User: The target is hydrogenase expression/formation protein from Zoogloea.

Target sequence: MTLQFAPPQSSLDKLDAALRRLVERHGFVRVADAAAFEAGEGFVLLLLTDDPQRSPESLDVAVVLPEALKVLGLPARCFAADSMHSPGLGKRYGVNRYPAVVALRDGAYLGTFSGILDWMPFVTELRRLAEAAPSRPPISIASQDVRSCS

Starting minibinder: MSEEEIIREALRRVREELRRRGIDVDLDPDGEGVTIRRYRGFAIVDISTDNPDVEELTVFILRRGGLVSVHIYDVDRPIAAIYLDPEEEEEEQ

Reply: All structures and effects on binding described here are computed predictions, not measurements.

User: What happens on mutating the binder's arginine 40 to tyrosine and leucine 62 to phenylalanine?

Reply: Arg40, in a loop, rests against the target's Asp118 and hydrogen-bonds through its backbone to Asp118 and Trp119. Leu62, on strand 3, touches that tryptophan. The mutant is predicted to bind far more weakly, with no reliable placement on the target. The rings may crowd this patch, though either alone could be responsible.

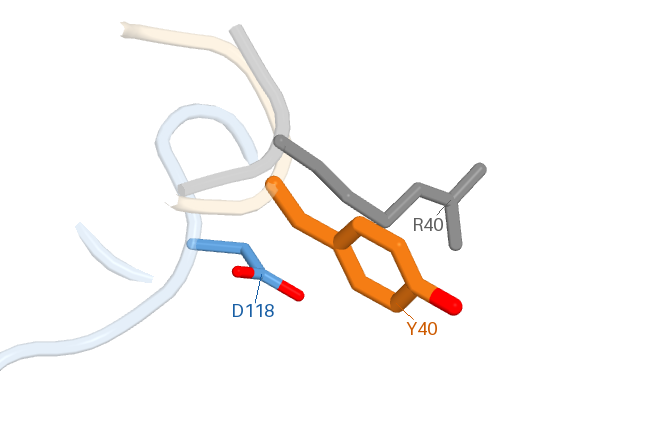
Arginine 40 to tyrosine near target Asp118, with the old side chain gray, the new one orange and target residues blue. Here and below, any dashes link polar atoms that lie close in one sampled model; the description keeps to bonds found in a majority of the models.

User: What about arginine 37 to asparagine with aspartate 76 to serine?

Reply: Arg37, on strand 1, forms a salt bridge with target Asp60. Loop residue Asp76 forms another with target Arg20 and touches Arg21. A weaker binder is expected. Asn37 hardly reaches Asp60, while Ser76 hydrogen-bonds to target Glu24, probably too little compensation for two lost charge pairs.

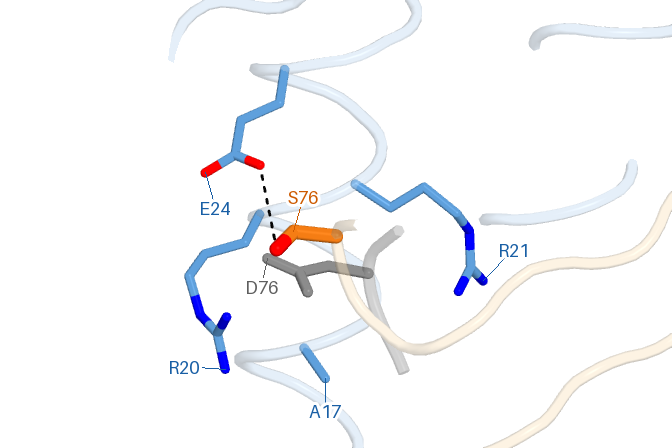
Aspartate 76 to serine, with target Ala17, Arg20, Arg21 and Glu24.

User: And phenylalanine 60 to methionine?

Reply: Phe60, on strand 3, lies against Val63, Val64 and Glu67 of a target helix. Predicted binding is far weaker, and no dependable pose emerges. Methionine is also hydrophobic, but its flexible chain may define the fit less well.

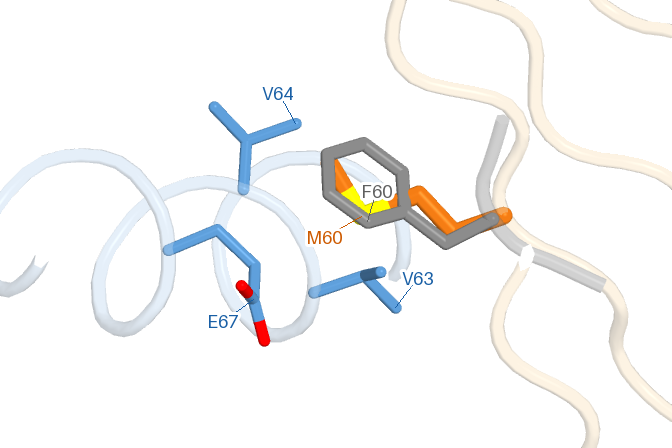
Phenylalanine 60 to methionine, with target Val63, Val64 and Glu67.

User: How about arginine 40 to lysine plus proline 78 to alanine?

Reply: Arg40 holds the target's Asp118 and Trp119, and Pro78, on strand 5, leans on target Arg25. This mutant is predicted to bind more tightly and becomes the running best. Lys40 keeps the positive charge and the same contacts, while Ala78 only grazes Arg25. These contacts do not explain the gain, and neither mutation can be credited alone.

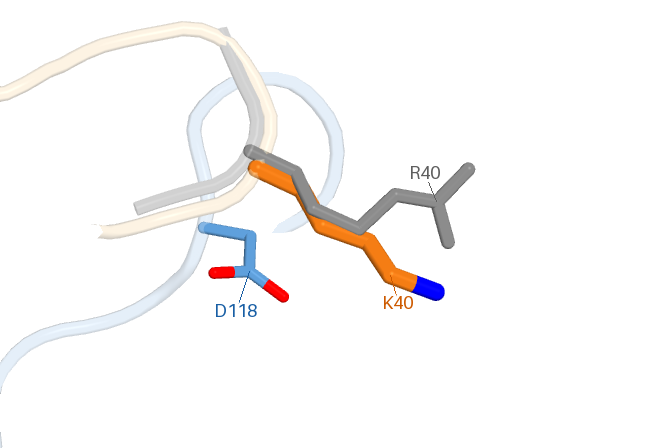
Arginine 40 to lysine beside target Asp118.

User: What do phenylalanine 42 to leucine and isoleucine 44 to glutamate do?

Reply: Both sit on strand 2. Phe42 nestles among the target's Val64, Ile116, Asp118 and Trp119, and Ile44 meets its Asp60 and Val63. The mutant is expected to be a much weaker binder than the running best. Its placement is uncertain. Leucine may underfill the site, and glutamate may be repelled by Asp60.

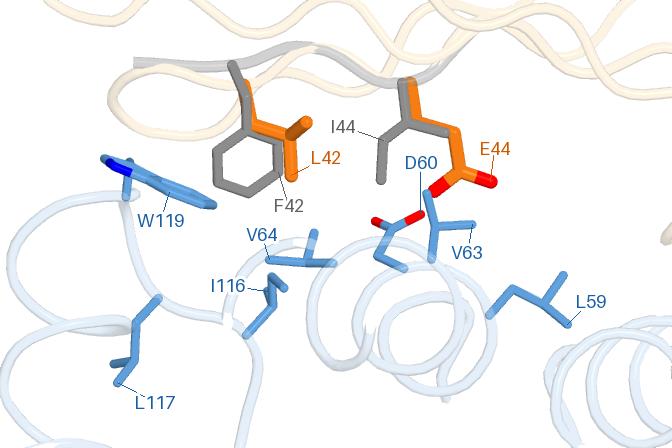
Phenylalanine 42 to leucine and isoleucine 44 to glutamate, overlaid on the earlier pose near target Asp60, Val63, Val64, Ile116 and Trp119.

User: What about phenylalanine 60 to leucine?

Reply: The ring contacts target Val63, Val64 and Glu67. With leucine, the design is predicted to bind more tightly, so the mutation is carried forward. Leu60 keeps Val63 and Glu67, and the binder's His71 now reaches Glu67 too. A compact, branched side chain may let the surfaces settle together while holding its shape better than methionine.

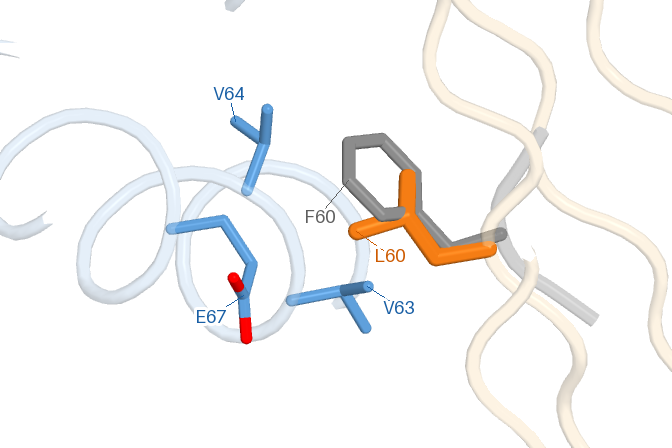
Phenylalanine 60 to leucine, with target Val63, Val64 and Glu67.

User: And tyrosine 39 to aspartate with glycine 41 to serine?

Reply: Tyr39, on strand 1, hydrogen-bonds to target Asp60 and lies against it and Ile116. Loop residue Gly41 just brushes target Trp119. Much weaker binding is predicted, without a trustworthy pose. Aspartate would put negative charge near Asp60, and serine might strain a turn suited to glycine.

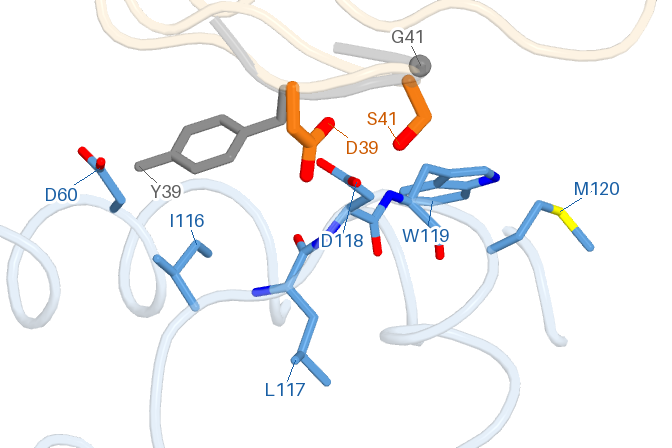
Tyrosine 39 to aspartate and glycine 41 to serine, overlaid on the earlier pose near target Asp60, Ile116, Asp118 and Trp119.

User: How does phenylalanine 42 to tyrosine fare?

Reply: Phe42 touches target Val64, Ile116, Asp118 and Trp119. Predicted binding is essentially unchanged, and the running best keeps phenylalanine. Tyr42 gains a hydrogen bond to the backbone of target Leu117 but loses the Ile116 contact, which may be an even trade.

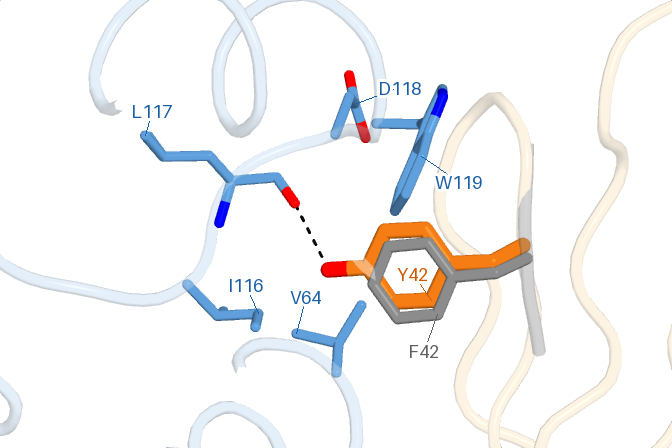
Phenylalanine 42 to tyrosine, with target Val64, Ile116, Leu117, Asp118 and Trp119.

User: What about tyrosine 39 to lysine and leucine 60 to phenylalanine?

Reply: Tyr39 engages the target's Asp60 and Ile116, and Leu60 its Val63 and Glu67. This mutant is predicted to bind more weakly. Lys39 touches target Ile116 and Asp118 but lacks the hydrogen bond to Asp60, while Phe60 regains target Val64. Restoring phenylalanine undoes an earlier gain, so lysine's own effect is unclear.

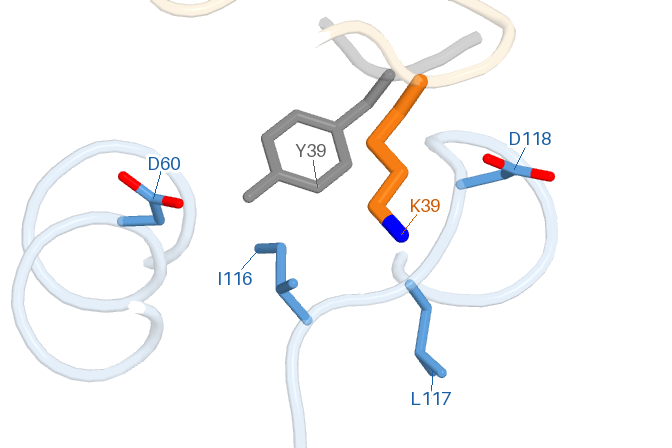
Tyrosine 39 to lysine, with target Asp60, Ile116, Leu117 and Asp118.

User: And leucine 60 to arginine with tyrosine 73 to phenylalanine?

Reply: Leu60 sits against target Val63 and Glu67, and Tyr73, on strand 4, against target Arg21. The expected result is a far weaker binder. Phe73 keeps its contact, but Arg60, still touching Val63, brings positive charge close to Arg21. The binder shifts: its His71 leaves Glu67, its Leu62 meets that residue, and its Arg64 forms a salt bridge to it. Repulsion is a plausible cause, although the lost hydroxyl could contribute.

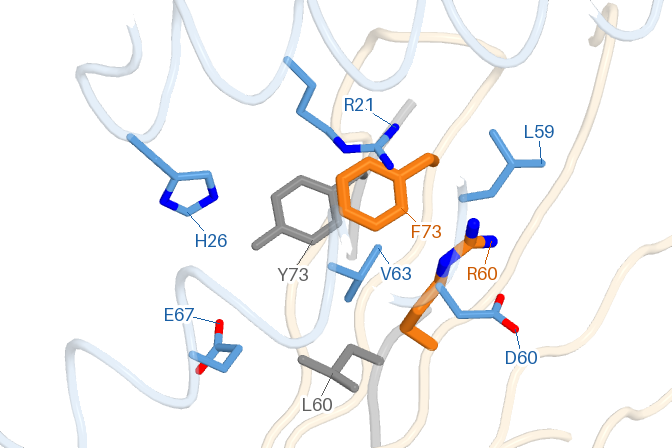
Leucine 60 to arginine and tyrosine 73 to phenylalanine, with target Arg21, Val63 and Glu67.

User: What comes of isoleucine 44 to histidine and leucine 60 to asparagine?

Reply: Both residues cover target Val63, with Ile44 also touching target Asp60 and Leu60 target Glu67. The mutant is predicted to bind far more weakly. No convincing pose forms, probably because polar side chains suit this hydrophobic spot poorly.

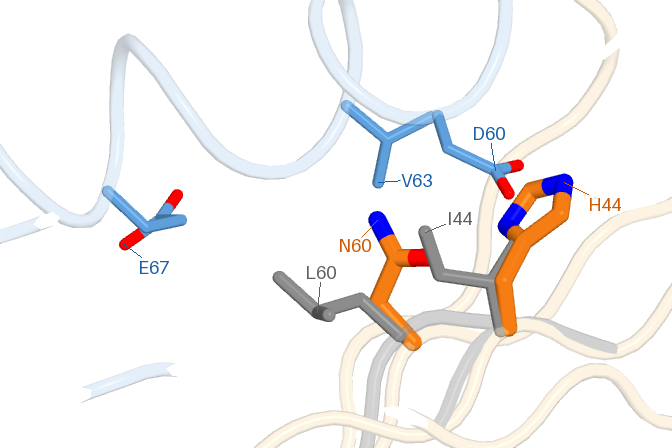
Isoleucine 44 to histidine and leucine 60 to asparagine, overlaid on the earlier pose near target Asp60, Val63 and Glu67.

User: How about glutamate 56 to arginine with tyrosine 73 to phenylalanine?

Reply: In the running best, loop residue Glu56 only skims target Lys14, while Tyr73 rests on target Arg21. A much weaker binder is expected. Arg56 lies against Lys14, and Phe73 still meets Arg21. Pairing two positive side chains may be costly, but both mutants carrying Phe73 fare badly, so that mutation cannot be cleared.

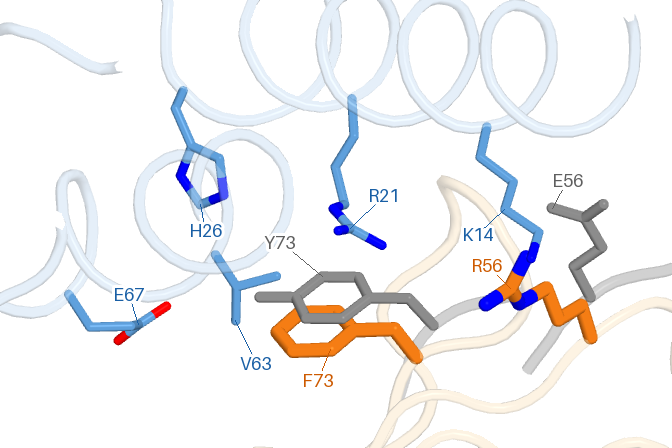
Glutamate 56 to arginine and tyrosine 73 to phenylalanine, with target Lys14, Arg21, His26, Val63 and Glu67.

User: What does arginine 64 to glutamine do?

Reply: Arg64, on strand 3, touches target Val71. Tighter binding is predicted, making this mutant the running best. Gln64 keeps that contact and adds a hydrogen bond to target Trp119. The shorter, neutral amide seems better placed to pair with the tryptophan.

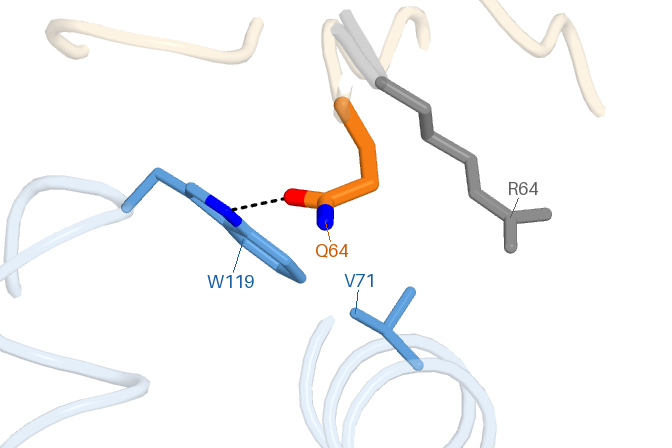
Arginine 64 to glutamine, with target Val71 and Trp119.

User: And glutamate 56 to phenylalanine plus valine 75 to alanine?

Reply: Glu56 now forms a salt bridge with target Lys14, and loop residue Val75 hydrogen-bonds through its backbone to target Arg21. This mutant is expected to be a stronger binder, and both mutations are kept. Phe56 spreads across target Gln9, Lys14 and Ala17, while Ala75 preserves the backbone bond. Elsewhere, the binder's Leu62 replaces His71 against target Glu67, and Gln64 loses its hydrogen bond. The ring's broader packing may outweigh the lost salt bridge, but alanine's share is unknown.

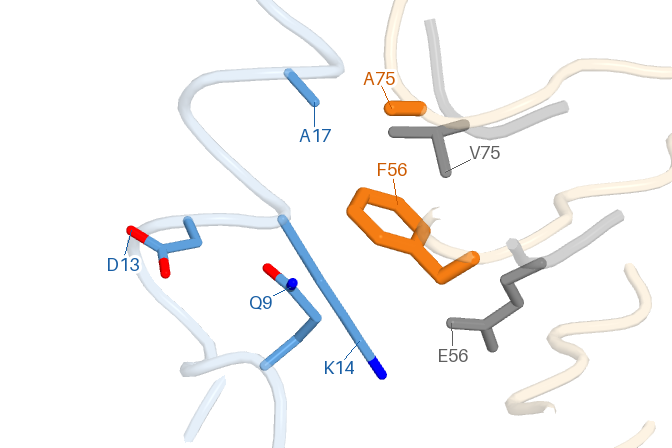
Glutamate 56 to phenylalanine and valine 75 to alanine, with target Gln9, Asp13, Lys14 and Ala17.

User: What about glutamine 64 to aspartate?

Reply: Gln64 currently rests against target Trp119. The mutant is predicted to bind far more weakly. Asp64 finds no lasting contact, and the binder shifts, separating its Ile44, Phe56 and Leu62 from target Val63, Ala17 and Glu67, respectively. Aspartate may be too short to reach where glutamine and arginine do, and its charge may be unwelcome near Glu67.

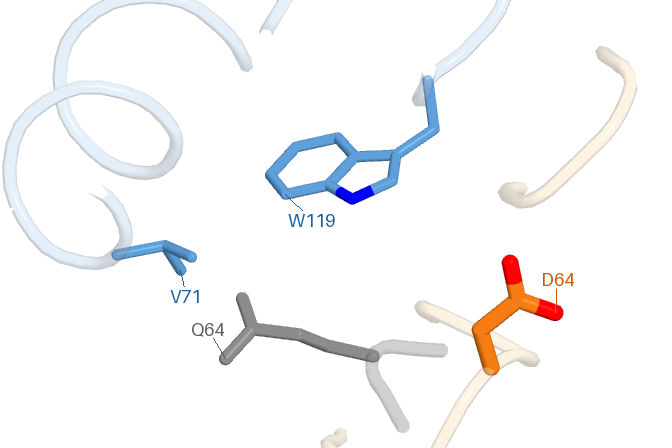
Glutamine 64 to aspartate, with target Val71 and Trp119.

User: Which design is best overall?

Reply: It combines arginine 40 to lysine, glutamate 56 to phenylalanine, phenylalanine 60 to leucine, arginine 64 to glutamine, valine 75 to alanine and proline 78 to alanine. It is predicted to bind far more tightly than the starting design, with a confidently modelled interface.

Its sequence: MSEEEIIREALRRVREELRRRGIDVDLDPDGEGVTIRRYKGFAIVDISTDNPDVEFLTVLILRQGGLVSVHIYDADRAIAAIYLDPEEEEEEQ

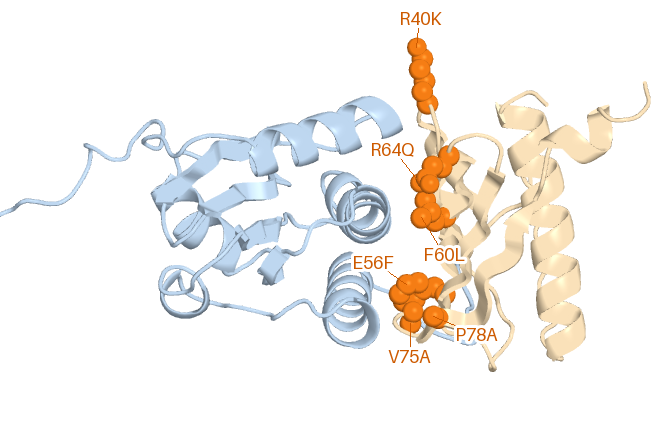
The final complex, with the target pale blue, the binder pale orange and side chains that differ from the start as orange spheres.

User: What does this target want from a binder?

Reply: The predictions favor a hydrophobic center over the target's Val63, Val64, Ile116 and Trp119. The binder supplies it with phenylalanine or tyrosine at 42, isoleucine at 44, and leucines at 60 and 62. Shape appears to matter at 60, where leucine beats phenylalanine and methionine falls far behind.

Around that center, they favor keeping the binder's Arg37 and Tyr39 on target Asp60, its Lys40 backbone on target Asp118 and Trp119, and its Asp76 on target Arg20. Target Arg21 is met by Tyr73 and the Ala75 backbone. Neutral glutamine is preferred at 64, and phenylalanine appears to suit 56, though it is only tested alongside another mutation.

The predictions disfavor aspartate at 64. Judging from paired mutations, they also argue against polar residues at 44 and 60, rings at 40 and 62 together, losing both salt bridges at 37 and 76, and placing like charges beside the target's Lys14, Arg21 or Asp60.